# Nanobody design against a DUF4258 domain-containing protein

A phenylalanine on one of the target's helices marks this site, flanked by smaller hydrophobic side chains and by an arginine and a lysine. The target is a DUF4258 domain-containing protein from Trueperaceae, possibly one domain of it, and the binder is a nanobody. All structures here are predicted, and every outcome is a computed assessment of the modelled interface rather than a measurement.

Target sequence: MSHTTRRRVRTLEELRPLFRDGRYRLGPHALKHAACEGFAEKDVVAAALFGHELVRYTEDERLLVLGYIHPSPQVQIPLHVVLEYARPRWVDVVTAFIPEKPHHAVSRRRLAELLRYDQPPTRRQAARGVRWGGAPLKSP

Starting nanobody: EVQLVESGGGVVQPGGSLRLSCVASRISDKLDFVAWYRQTPGNQRDWLATISEYGPTQYADSVKGRFTVSRDNAKNTVYLQMNSLRPEDTALYYCRDFVRKYWGQGTLVTVSS

A model of the two together, with the target as the first chain:
Amino acid sequence: MSHTTRRRVRTLEELRPLFRDGRYRLGPHALKHAACEGFAEKDVVAAALFGHELVRYTEDERLLVLGYIHPSPQVQIPLHVVLEYARPRWVDVVTAFIPEKPHHAVSRRRLAELLRYDQPPTRRQAARGVRWGGAPLKSP
Amino acid sequence: EVQLVESGGGVVQPGGSLRLSCVASRISDKLDFVAWYRQTPGNQRDWLATISEYGPTQYADSVKGRFTVSRDNAKNTVYLQMNSLRPEDTALYYCRDFVRKYWGQGTLVTVSS
């Protein structure tokens, strides 16, 4: 494998130092969901630091992370966060959202579809209203 | 801007213990999740431990088993209990709210015979 084509394999634990150092960025889809769904940047960071890796997509250099939002001490709401680690010194938060179903009820195939959210849909997919987040959503 | 204030540093002998405290300067600014770092001259700040609002903790391998982070939400305070201290633990110790990305003045810990 040539140096220019090597894909990095990075675990969530390997990415945590970047979050602790502030070397992360929330993308526009993550920001839209935070505004629409009522969670904040701190919830995304908490998911990255304390959450669990659910799925790794090495070909895309991405991770799906499960964390929780805590609106009060007695309440926790699951949060899915998609991280991209293609850049060696930064982590991009491609998207984040509250799943429609509990994480244990989401199939691995469904999770794979969610991880491809920020790719442009094909013309056929776009005509059918394919969106990320598990259900068709309008832009906020 | 929220400011965190560290305290509890001092001079101890090897094998000794200290407890550091971290409080927000304004009581209305609840601590969500807090991390402890330390820094020696000429070096980067090293992460030591993190505690979430809900209790889960993480530790760097260098301090696991010797340091314990805890919180008292009634006092809006996070603690770092440091046991079995070694001369290499001599450093300026900081607490930080991850999202806010600012640093306080720190509290100095010196471990020497």

Numbering runs sequentially along each chain, without an antibody scheme. At the start, the binder's CDR2 gathers around target Phe50 and reaches target His70 on a loop. Binder Phe33 covers the helical surface from target Lys42 to Phe50, while binder Asp32 forms a salt bridge with that lysine. Framework Tyr37 and Trp47 join CDR3 in holding target Arg20.

Every swap is in the binder, and each variant is compared with the parent, the best design up to that point.

## 1. Phe98Tyr

Phe98Tyr, in CDR3, ranks about level with the parent. The phenylalanine packs against target Arg20, Val45 and Leu49, while tyrosine keeps Arg20 and Leu49 but lets go of Val45. Its hydroxyl finds no hydrogen-bond partner on the target, so the extra polarity seems to buy nothing. The parent stays.

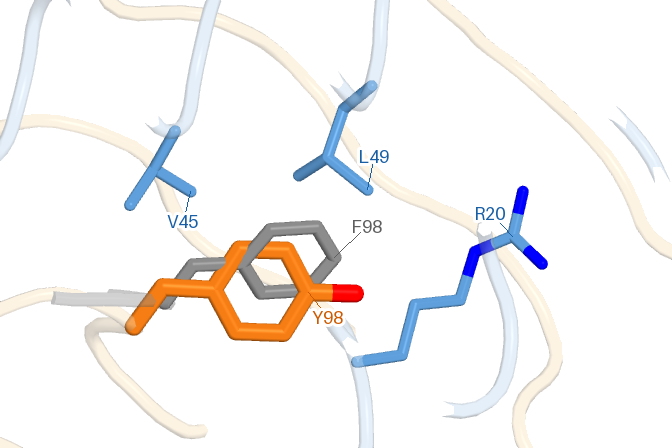
Phe98Tyr beside target Arg20, Val45 and Leu49, with the old side chain in gray, the new one in orange and target residues in blue. Here and below, any dashes link polar atoms that lie close in one sampled model; some don't hold up in repeat predictions, and the text doesn't count them.

## 2. Glu53Asp + Pro56Glu + Val99Leu

With Glu53Asp + Pro56Glu + Val99Leu, computed binding goes up. In CDR2, Glu53 has no lasting contact with the target, whereas the shorter Asp53 forms a salt bridge with target Lys42. Glu56 lies against target Phe50 as the proline does, and CDR3 Leu99 takes over the valine's packing on Lys42. The new charge pair is a plausible contributor, though the swaps arrive together and none can be credited alone. All three carry forward.

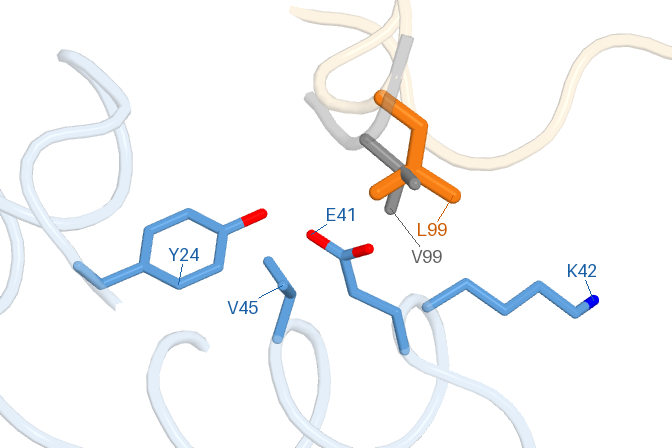
Val99Leu with target Tyr24, Glu41, Lys42 and Val45.

## 3. Phe33Ile

Phe33Ile, in CDR1, ranks higher than the parent. Both side chains pack on target Lys42, Val45 and Ala46, so the contacts alone do not explain the gain. A compact, branched side chain may fit this helix face more easily than a rigid ring. Ile33 becomes part of the parent.

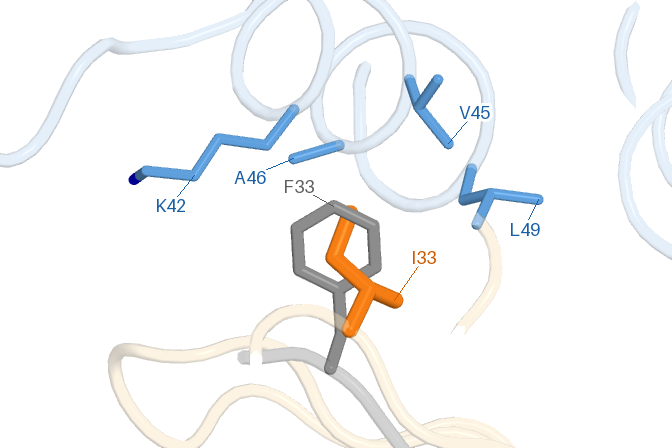
Phe33Ile against target Lys42, Val45, Ala46 and Leu49.

## 4. Glu56Trp

Glu56Trp sends computed binding down. The glutamate rests on target Phe50, and the tryptophan keeps that contact while extending to target His70. Covering more surface does not help here, perhaps because the bulky indole crowds a spot that binder Tyr54 already serves. Glu56 is retained.

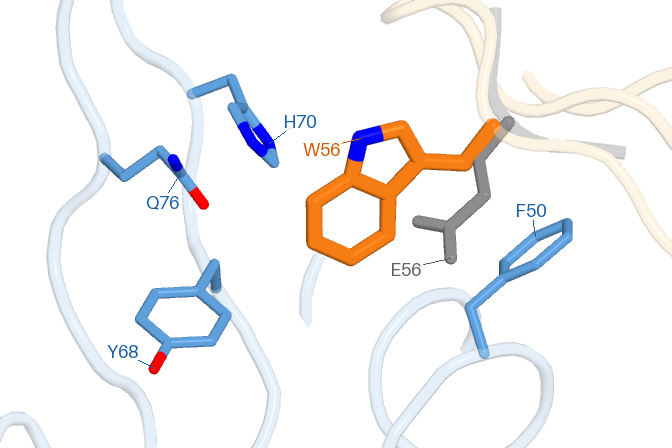
Glu56Trp near target Phe50, Tyr68, His70 and Gln76.

## 5. Asp53Leu

The Asp53Leu variant ranks worse. Leucine cannot continue the aspartate's salt bridge with target Lys42 and makes no stable contact of its own. Binder Asp32 picks up the lysine, and binder Tyr54 gains a hydrogen bond to the backbone of target His70, but these apparently fail to compensate. The parent keeps Asp53.

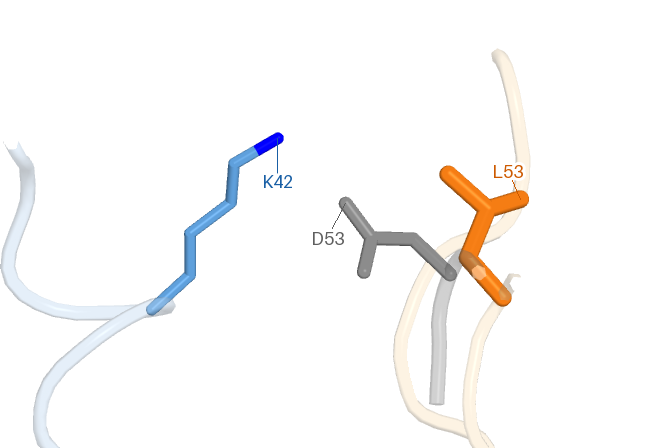
Asp53Leu and target Lys42.

## 6. Thr50Ala + Asp53Thr + Gln58Glu

Thr50Ala + Asp53Thr + Gln58Glu, all in CDR2, ranks below the parent. Binder Ala50 still packs on target Phe50, now joined by binder Ile33, but Thr53 gives up the salt bridge to target Lys42.

Gln58 hydrogen-bonds to target Arg20 and the backbone of target Leu49. Glu58 loses both bonds, stays on Phe50 and pairs with target Arg16, while coming close to the like charge of target Glu13. Either the lost polar contacts or that repulsion could account for the drop, and none of the swaps is kept.

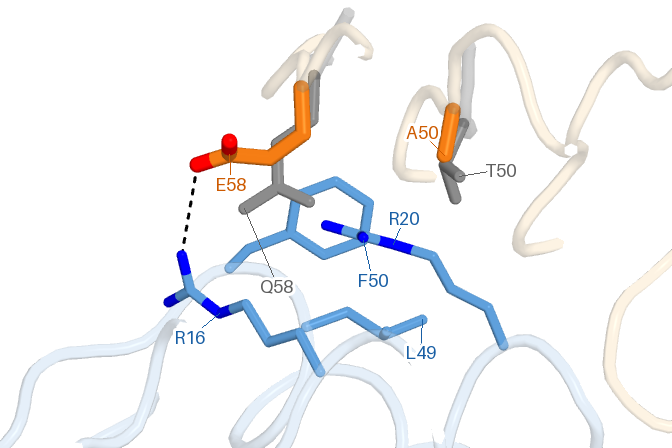
Gln58Glu and Thr50Ala with target Arg16, Arg20, Leu49 and Phe50.

## 7. Asp53Trp

Computed binding goes down with Asp53Trp. The tryptophan settles on nothing in the target, and the salt bridge with target Lys42 again passes to binder Asp32. Taken with the leucine result, this suggests that a bridge from position 53 is worth more than one from position 32, and that hydrophobic bulk is no substitute. Asp53 stays.

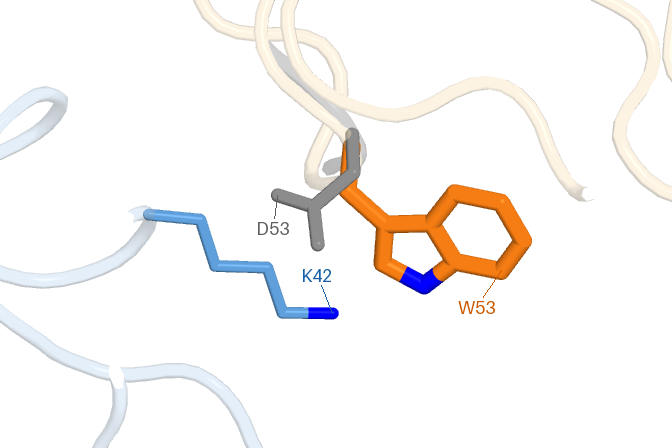
Asp53Trp and target Lys42.

## 8. Ile51Tyr + Tyr54Asp + Gln58Ile

Ile51Tyr + Tyr54Asp + Gln58Ile ranks far lower. The complex is too uncertain for its contacts to be read. In the parent, Ile51 only grazes target Phe50, Tyr54 packs on target His70, and Gln58 bonds to target Arg20 and the Leu49 backbone. The swaps remove a ring and an amide and add bulk at position 51, which might reshape CDR2, but their effects cannot be separated. The parent stands.

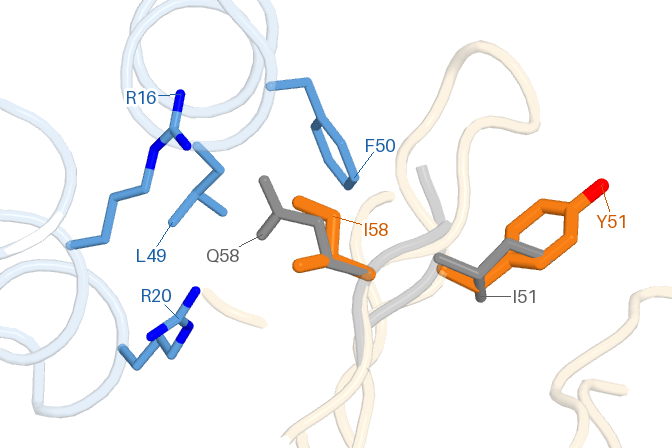
Gln58Ile and Ile51Tyr, laid onto the earlier design's pose, with target Arg16, Arg20, Leu49 and Phe50.

## 9. Ile33Met

Ile33Met leaves computed binding about where it is. Methionine keeps the isoleucine's packing on target Val45 and Ala46 but not on Lys42, which gains a salt bridge from binder Asp32. The position seems to accept a flexible aliphatic chain about as well as a branched one. Ile33 remains.

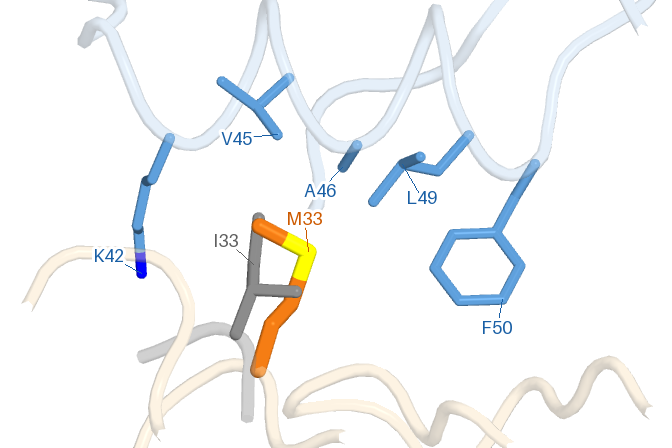
Ile33Met with target Lys42, Val45, Ala46, Leu49 and Phe50.

## 10. Gln58Arg

Gln58Arg ranks much like the parent. Arginine loses the glutamine's hydrogen bond to target Arg20, keeps the packing on target Phe50, and bonds to the backbone of both Leu49 and Phe50. It also lies against target Arg16, where two positive charges close together may cancel any benefit. The swap is not adopted.

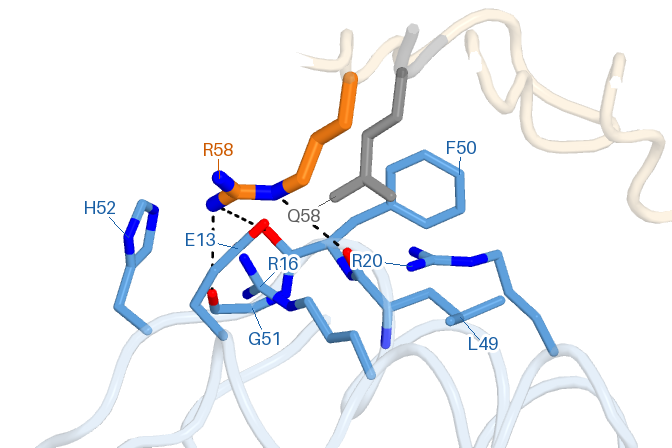
Gln58Arg among target Glu13, Arg16, Arg20, Leu49 and Phe50.

## 11. Thr57Val

Thr57Val, in CDR2, makes no real difference to the ranking. Threonine and valine are similar in shape, and each only brushes target Phe50. The hydroxyl appears to matter little at this marginal position, and the parent is unchanged.

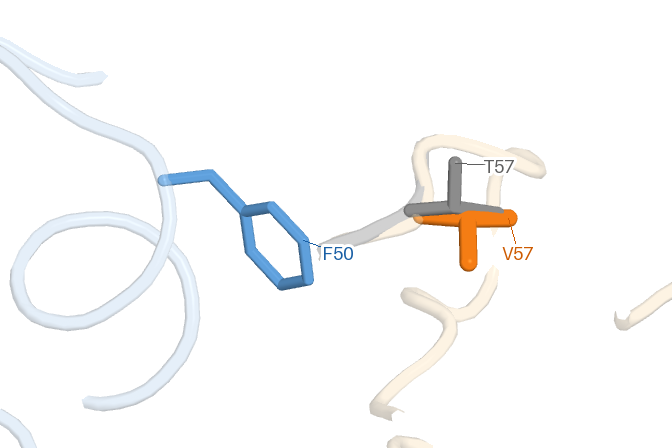
Thr57Val beside target Phe50.

## 12. Phe98Ile

With Phe98Ile, the design ranks better. Isoleucine packs only on target Arg20, giving up the ring's contacts with target Val45 and Leu49, and binder Gln58 loses its hydrogen bond to Arg20. These losses offer no explanation for the gain. Since phenylalanine and tyrosine rank alike here, one possibility is that either ring is somewhat large for the space. This variant becomes the parent.

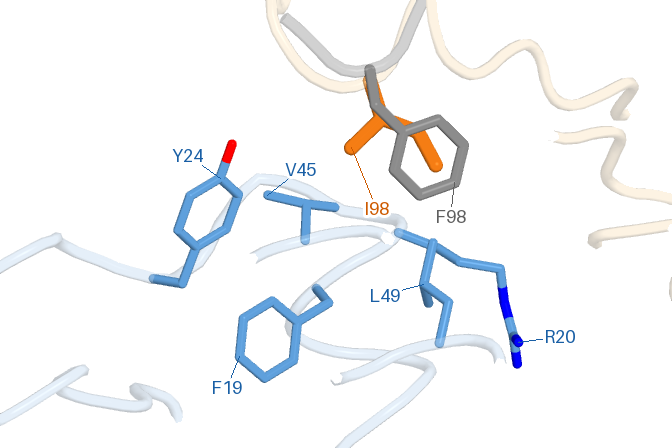
Phe98Ile with target Phe19, Arg20, Tyr24, Val45 and Leu49.

## 13. Ile33Phe + Glu56Pro + Gln58Ala

Ile33Phe + Glu56Pro + Gln58Ala lowers computed binding. The restored Phe33 and Pro56 touch the same target residues as the side chains they replace. Ala58 loses the bond to the target's Leu49 backbone and scarcely reaches target Phe50. Binder Tyr54 gains packing on target Ala46, while framework Tyr37 loses its bond to the target's Arg20 backbone. The drop fits the earlier preference for isoleucine at position 33, though the other swaps may contribute. All three are set aside.

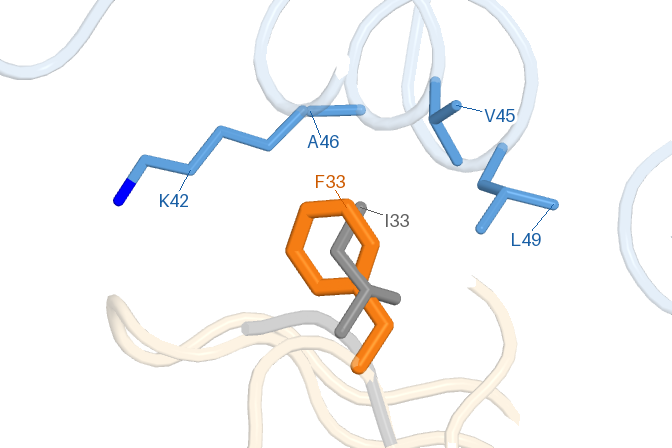
Ile33Phe against target Lys42, Val45, Ala46 and Leu49.

## 14. Ile33Tyr + Tyr54Asn + Leu99Tyr

For Ile33Tyr + Tyr54Asn + Leu99Tyr, computed binding goes down sharply. No reliable binding mode emerges. In the parent, Ile33 covers target Lys42, Val45 and Ala46, and Leu99 covers target Glu41, Lys42 and Val45. Two tyrosines might overcrowd that shared helix face, while Asn54 removes the ring that meets target His70. The cause remains open, and the parent is kept.

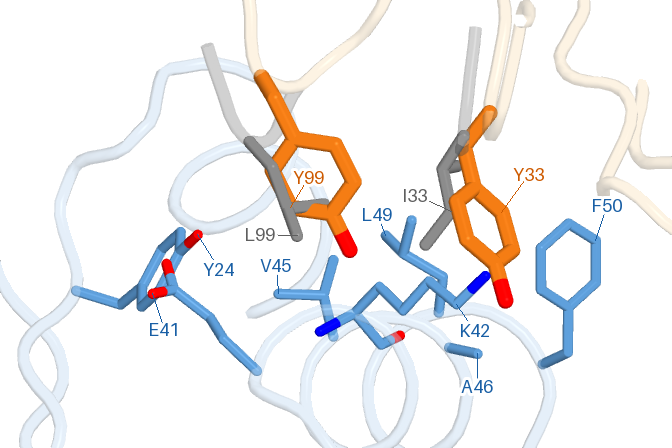
Ile33Tyr and Leu99Tyr with target Glu41, Lys42, Val45 and Ala46.

## 15. Tyr54Leu

On its own, Tyr54Leu ranks lower. Leucine still packs on target His70, so the contact partner is unchanged. A flat aromatic ring probably suits the histidine's imidazole better than a branched chain does. Tyr54 stays.

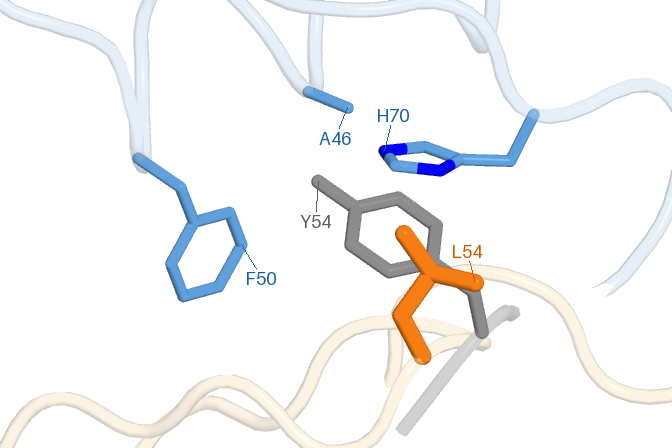
Tyr54Leu near target Ala46, Phe50 and His70.

## 16. Ile51Thr + Tyr54Leu + Glu56Tyr

The combination Ile51Thr + Tyr54Leu + Glu56Tyr ranks worse than the parent. Thr51, like the isoleucine, hardly meets target Phe50, and Leu54 remains on target His70. Tyr56 keeps the Phe50 contact and adds packing and a hydrogen bond to His70, while binder Gln58 regains its bond to target Arg20. Tyr54Leu is unfavorable alone, and these additions evidently do not rescue it. Nothing carries forward.

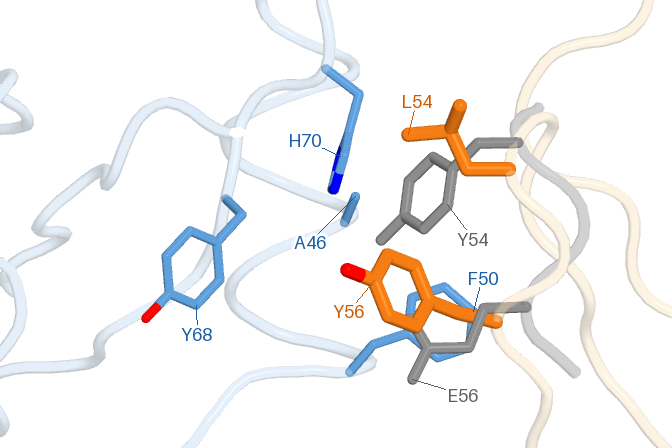
Glu56Tyr and Tyr54Leu with target Ala46, Phe50, Tyr68 and His70.

## 17. Lys30Ile + Glu56Gln + Gln58Gly

Lys30Ile + Glu56Gln + Gln58Gly ranks roughly even with the parent. CDR1 position 30 makes no persistent target contact with either residue, and Gln56 packs on target Phe50 like the glutamate. Gly58 gives up the bond to the target's Leu49 backbone and most of the Phe50 contact. Binder Tyr37 loses its bond to the target's Arg20 backbone, while binder Tyr54 gains one to target Asp43. In this combination, neither the charge at 56 nor the side chain at 58 appears essential. The parent stays.

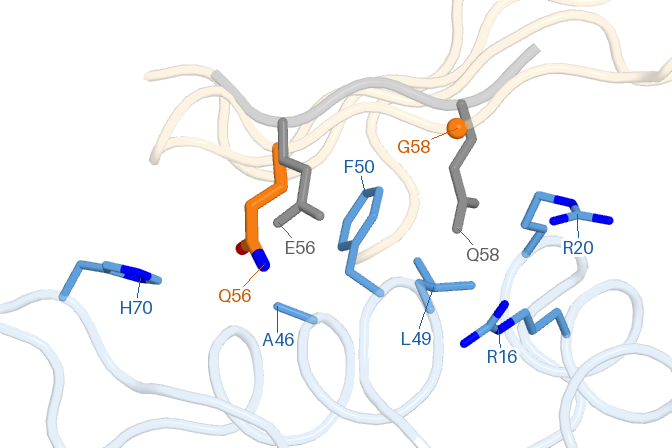
Gln58Gly and Glu56Gln with target Arg20, Leu49, Phe50 and His70.

## What the predictions favor

The best design is variant 12, which carries Phe33Ile + Glu53Asp + Pro56Glu + Phe98Ile + Val99Leu. It ranks far higher than the start, and its interface is predicted with confidence.

Final nanobody: EVQLVESGGGVVQPGGSLRLSCVASRISDKLDIVAWYRQTPGNQRDWLATISDYGETQYADSVKGRFTVSRDNAKNTVYLQMNSLRPEDTALYYCRDILRKYWGQGTLVTVSS

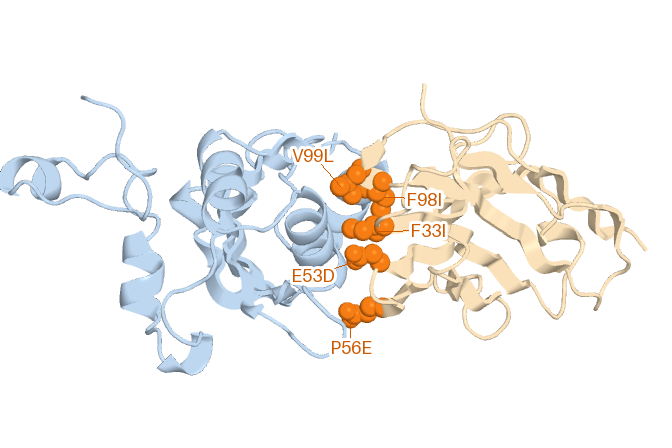
The final complex, with the target in pale blue, the binder in pale orange and side chains that differ from the start as orange spheres.

Along the target helix bearing Glu41, Lys42, Val45 and Ala46, the predictions favor medium-sized aliphatic side chains: isoleucine or methionine at binder position 33, with leucine at 99 alongside. Target Lys42 is best met by aspartate at 53. At target Arg20, isoleucine is preferred to a ring at binder position 98, beside the packing of framework Trp47 and the backbone hydrogen bond from Tyr37.

Target Phe50 is surrounded by binder Thr50, Ser52, Glu56 and Gln58, with some latitude at 58, where arginine does about as well. Target His70 favors tyrosine over leucine at binder position 54, and every variant lacking that tyrosine ranks lower.

The predictions argue against phenylalanine at binder positions 33 and 98, tryptophan at 56 and hydrophobic replacements for Asp53. On this target, modelled binding appears to depend more on side-chain fit and a well-placed charge than on how much surface is touched.